Side-chain changes in a minibinder designed against TsaE

The target was TsaE from Desulfobulbales, the type 1 ATPase subunit of the tRNA (adenosine(37)-N6)-threonylcarbamoyltransferase complex.

Target sequence: MKSGFSIRIKTIQETERIGEILGRKAIGGDVLCLRGDLGAGKTTLTQSIARGLEVPEKYYVSSPSFTILHEYSGRISLYHMDFYRLSGSNEVIELGFEELFYLDGLTVIEWPERAEDILPERRIDIDIRLEEDEERILSFSSDDEVYLKILKEKLCG

Starting sequence of the 94-residue minibinder: ERSLEVRVERLSARFGQLTIRVGDHSFRLVFLTSGPRGFILDPREAERDDPARQRLQQALRDFASKPEPTEEARRRLIEAAAEFARAADASERV

Every structure and outcome described here was predicted by computation, and none was measured.

The first round changed valine 30 to phenylalanine in the binder's third strand. Val30 formed backbone hydrogen bonds with target Ile68 and Leu69 and rested against Leu69 and Phe97. The change was predicted to be harmful and was dropped. The binder could no longer be placed reliably on the target, possibly because a ring did not fit where the strands paired.

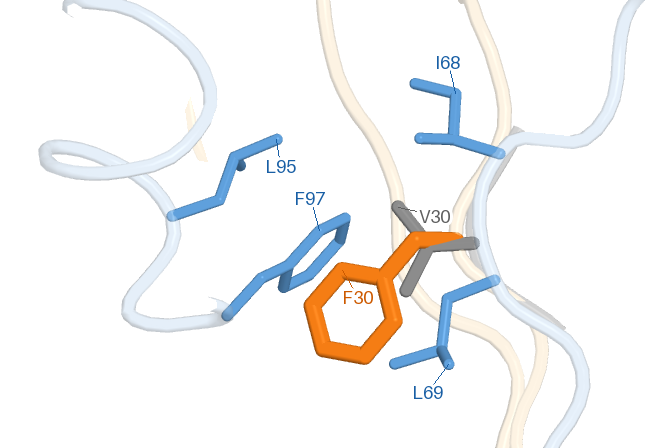
Valine 30 to phenylalanine, with the old side chain in gray, the new one in orange, and target Ile68, Leu69, Leu95 and Phe97 in blue. Each close-up shows one of several predicted models, with close polar atoms joined by dashes; a bond that most other predictions lack is treated as absent in the text.

Round two changed arginine 53 to glutamine in the binder's second helix, where the arginine hydrogen-bonded to the backbone of target Tyr60. The modelled interface improved, and this became the best design so far. Gln53 kept that bond, lay against target Val61 and Ser62, and bonded to both backbone and side chain of Ser62. Binder Arg48 and Gln57 also gained bonds to that serine. The shorter amide, which both donates and accepts hydrogen bonds, probably matched this target loop better.

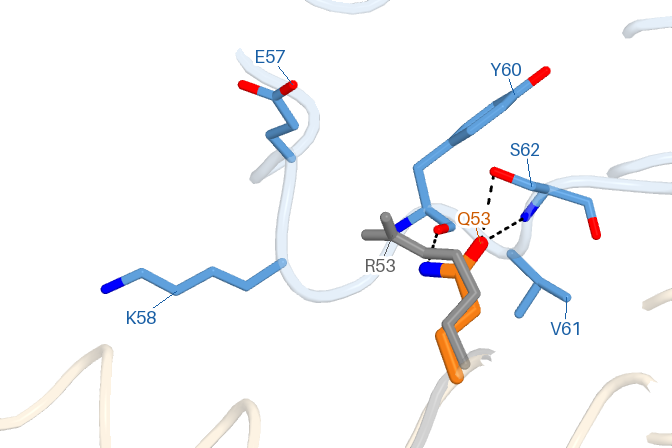
Arginine 53 to glutamine, with target Tyr60, Val61 and Ser62.

Round three combined phenylalanine 27 to leucine in the binder's third strand with phenylalanine 39 to glutamate in a loop. Phe27 had contacted target Tyr59 and Tyr72, and Phe39 target Phe66. The predicted effect was positive, and both changes were carried forward. Leu27 retained the Tyr72 contact, Glu39 hydrogen-bonded to target Ser65, and binder Leu32 reached target Ile68. Binder Leu29, Ile40 and Arg48 lost contacts with target Val61, Ser65 and Ser62, respectively. A polar residue may have suited the loop, but neither change could be credited alone.

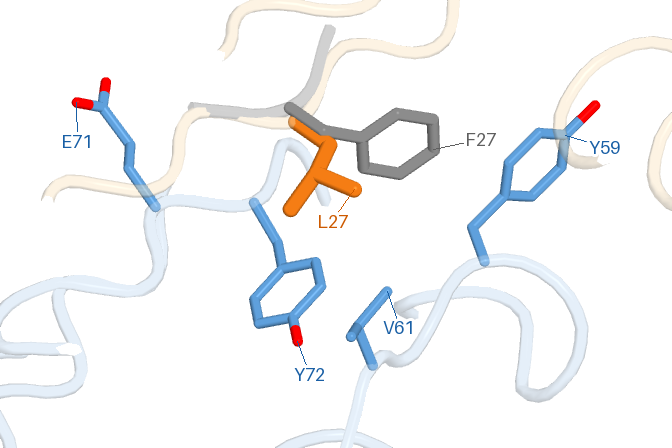
Phenylalanine 27 to leucine, with target Tyr59 and Tyr72.

In round four, histidine 25 to tyrosine altered a third-strand residue lying against target Pro56 and Tyr59. The predicted effect was neutral, and the change was not kept. Tyr25 held both contacts and added target Ser73, while binder Gln57 reached target Pro64. Either ring apparently covered this patch adequately.

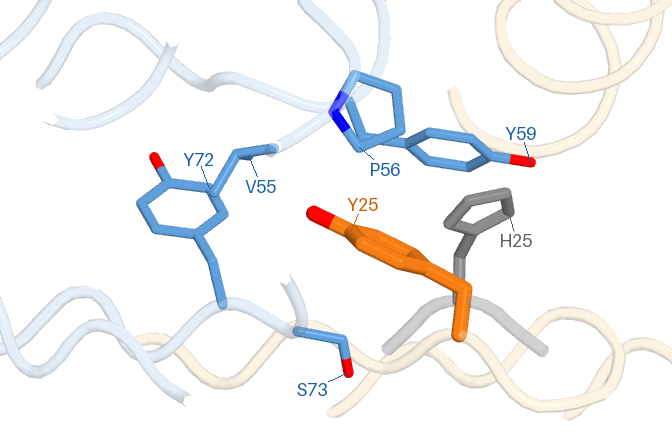
Histidine 25 to tyrosine, with target Pro56, Tyr59 and Ser73.

Round five changed isoleucine 40 to alanine at a binder loop position that now had no persistent target contact. This was predicted to be harmless, but brought no gain and was not adopted. Alanine did not engage the target either, suggesting that this side chain contributed little directly.

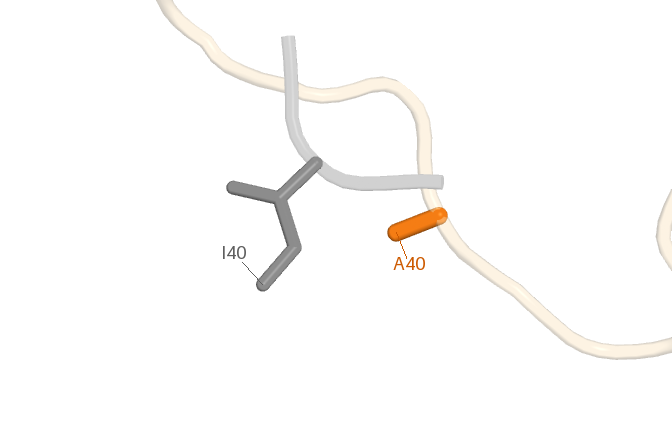
Isoleucine 40 to alanine, with the old binder overlaid on the new pose and no target residue near enough to draw.

The sixth round changed glutamine 53 to isoleucine. In the best design so far, this helix residue bonded to the backbone of target Tyr60 and leaned on Val61. The modelled interface deteriorated, so glutamine stayed. Ile53 only grazed target Lys58, Tyr60 and Val61. Unlike arginine and glutamine, isoleucine has no side-chain group that can form a hydrogen bond, which likely explained the loss.

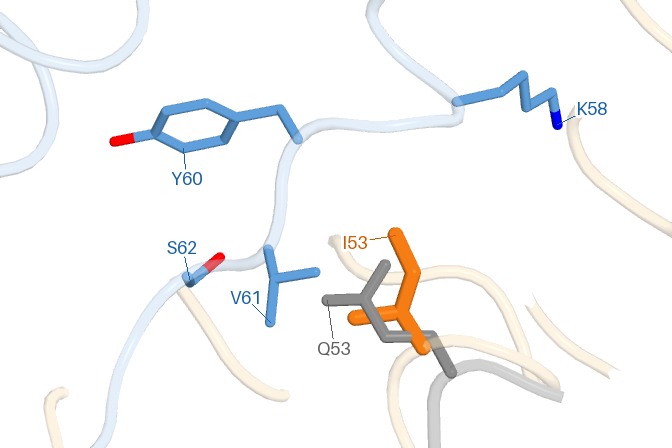
Glutamine 53 to isoleucine, with target Lys58, Tyr60, Val61 and Ser62.

Round seven changed phenylalanine 31 to threonine in the binder's third strand, where the ring sat against target Phe66 and Thr67. The predicted effect was negative, and the change was discarded. Thr31 hydrogen-bonded to the backbone of Phe66, but the ring's packing disappeared, as did the contact of binder Leu32 with target Ile68. The polar bond seemed a poor exchange for a broad nonpolar surface.

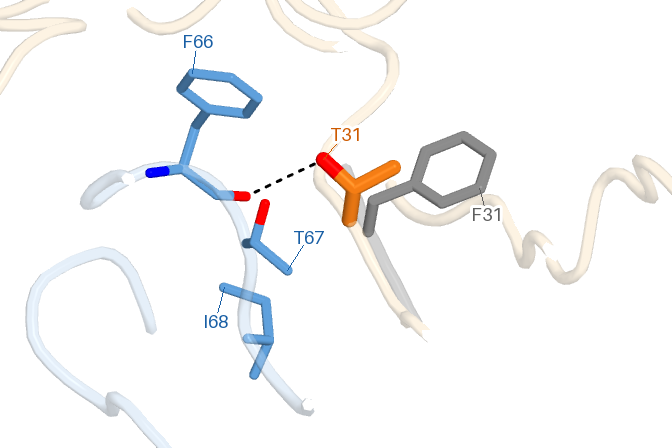
Phenylalanine 31 to threonine, with target Phe66, Thr67 and Ile68.

Round eight paired isoleucine 40 to alanine with glutamine 57 to leucine. Loop residue Ile40 had no regular partner, while Gln57, in the second helix, bonded to the backbone of target Ser62 and touched Ser63. The modelled interface neither improved nor deteriorated, and the pair was not kept. Ala40 remained unengaged, and Leu57 lay against target Val61 and Pro64. Gains and losses may have balanced, although this round could not separate the two changes.

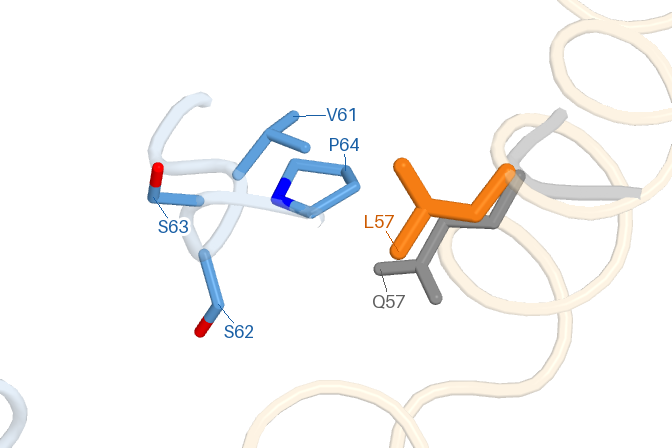
Glutamine 57 to leucine, with target Val61, Ser62, Ser63 and Pro64.

In round nine, arginine 14 to glutamate reversed the charge of a binder loop residue that formed a salt bridge with target Glu91. The reversal was predicted to be harmless, though it was not carried forward. Glu14 put a negative charge near Glu91, binder Gln57 gained contact with target Pro64, and binder Leu32 lost target Ile68. The salt bridge was probably worth little, as is common where water screens charges.

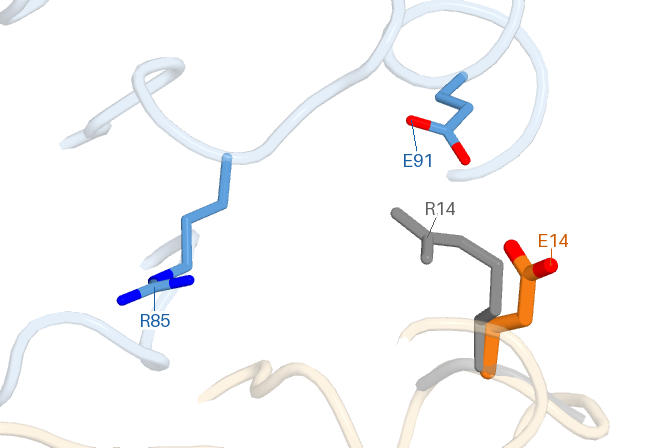
Arginine 14 to glutamate, with target Arg85 and Glu91.

Round ten combined leucine 27 to methionine with glutamate 39 to aspartate. Strand residue Leu27 touched target Tyr72, and loop residue Glu39 bonded to target Ser65. Together they had a neutral predicted effect, and neither was retained. Met27 reached target Tyr59 as well as Tyr72, and Asp39 kept the Ser65 bond while forming a salt bridge with target Arg85. Binder Leu41 and Leu56 also met target Pro64 and Val61, respectively. The contacts did not explain why these additions brought no benefit.

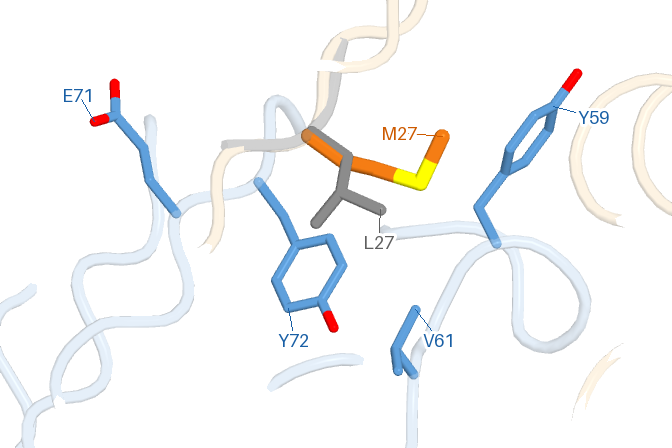
Leucine 27 to methionine, with target Tyr59, Val61 and Tyr72.

Round eleven made two changes in binder loops, aspartate 24 to serine and glycine 38 to threonine. Asp24 only brushed target Ser73, and Gly38 had no lasting contact. The modelled interface fared about the same, and both changes were left behind. Ser24 was just as marginal and Thr38 found no partner, so both positions appeared peripheral.

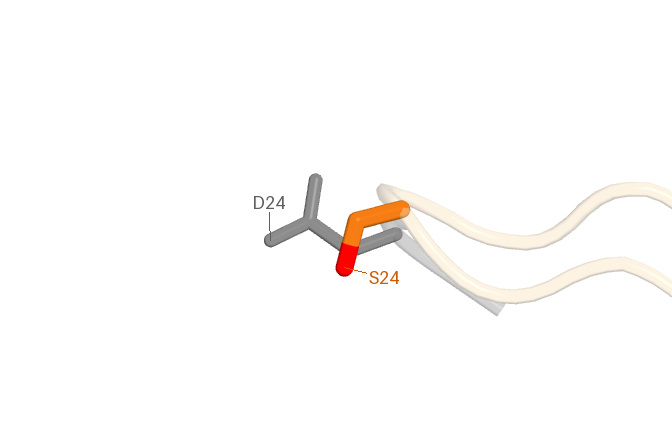
Aspartate 24 to serine, with no target residue close enough to show.

The twelfth round changed arginine 61 to alanine in the binder's second helix, where the arginine lay against target Phe66. Shortening it was predicted to be harmless, and the best design so far stood. Ala61 still touched Phe66, which suggested that the contact relied on atoms near the backbone rather than the charged tip.

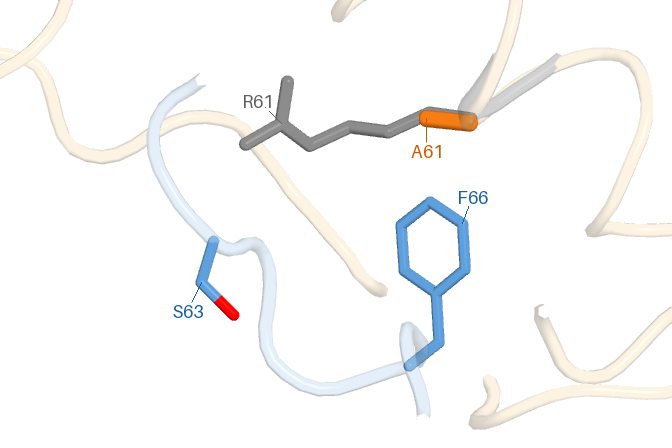
Arginine 61 to alanine, with target Ser63 and Phe66.

Round thirteen changed glycine 38 to aspartate, at a binder loop position without a consistent target partner. The predicted effect was neutral, so glycine remained. Asp38 formed a salt bridge with target Arg85. As with Asp39 earlier, pairing with this arginine gave no evident advantage, perhaps because the attraction only repaid the cost of displacing water.

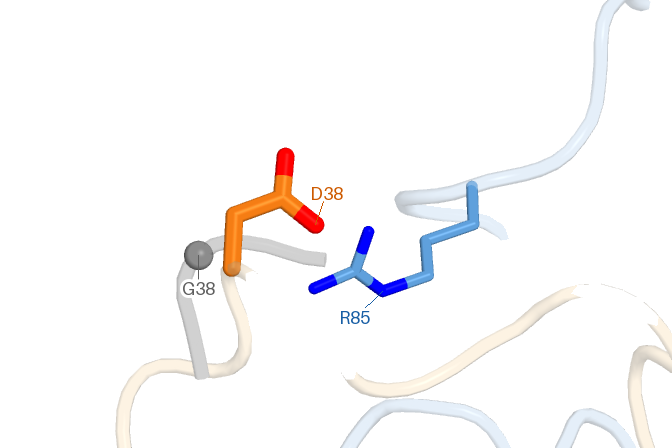
Glycine 38 to aspartate, with target Arg85.

In round fourteen, leucine 60 to phenylalanine altered a second-helix residue that rested on target Phe66. The modelled interface deteriorated sharply, and the change was rejected. Phe60 still contacted Phe66, and binder Leu56 gained target Val61, so the contacts alone did not account for the loss. The larger, rigid ring may have crowded Phe66 or disturbed the seating of the helix within the binder.

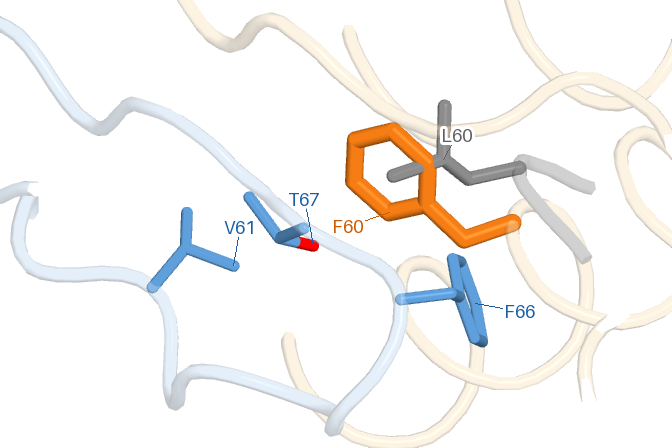
Leucine 60 to phenylalanine, with target Val61, Phe66 and Thr67.

Round fifteen changed glutamine 57 to leucine alone, replacing the helix residue that bonded to the backbone of target Ser62 and touched Ser63. This was predicted to be helpful and was kept. Leu57 settled against target Val61 and Pro64, and binder Glu39 gained contact with target Phe66. Covering those nonpolar side chains plausibly outweighed the lost hydrogen bond. Leu57 had made the same contacts without benefit in round eight, alongside the individually harmless Ala40. Its advantage may therefore have depended on the loop around binder Ile40, although the contacts did not establish how.

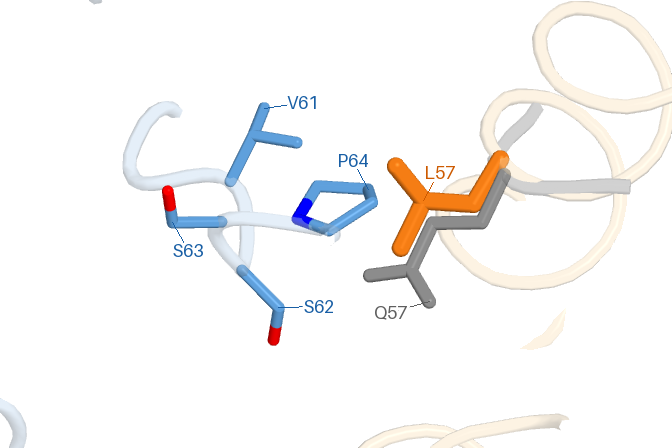
Glutamine 57 to leucine, beside target Val61, Ser62, Ser63 and Pro64.

The best design overall came from round fifteen and carried arginine 53 to glutamine, phenylalanine 27 to leucine, phenylalanine 39 to glutamate and glutamine 57 to leucine. Its modelled interface was greatly improved over the start and was predicted with confidence.

Final sequence: ERSLEVRVERLSARFGQLTIRVGDHSLRLVFLTSGPRGEILDPREAERDDPAQQRLLQALRDFASKPEPTEEARRRLIEAAAEFARAADASERV

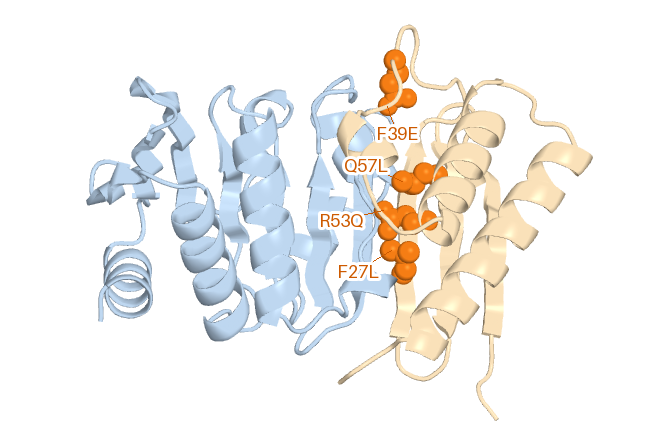
The whole final complex, with the target in pale blue, the binder in pale orange and the side chains that differ from the start as orange spheres.

For this target, the predictions favored a binder strand, residues 26 to 32, paired through its backbone with the target stretch from Phe66 to Ser73. Along it they preferred a compact valine at 30 against target Leu69 and Phe97, and an aromatic ring at 31 against target Phe66 and Thr67. Binder Phe31, Leu32, Leu60, Arg61 and Ala64 gathered around target Phe66, with leucine strongly preferred to phenylalanine at 60 and alanine sufficient at 61. Facing the target loop from Tyr60 to Pro64, the predictions favored a hydrogen-bonding glutamine at binder position 53 and, with Ile40 retained, a nonpolar leucine at 57. Binder Leu27 and Glu39 were supported only as a pair, and methionine with aspartate served about equally.

The predictions argued against bulky rings at binder positions 30 and 60, a small polar residue at 31 and a branched nonpolar residue at 53. They were largely indifferent to salt bridges with target Arg85 and Glu91 and to the changes tried at binder positions 24, 25 and 38, and they did not reward additional contacts as such.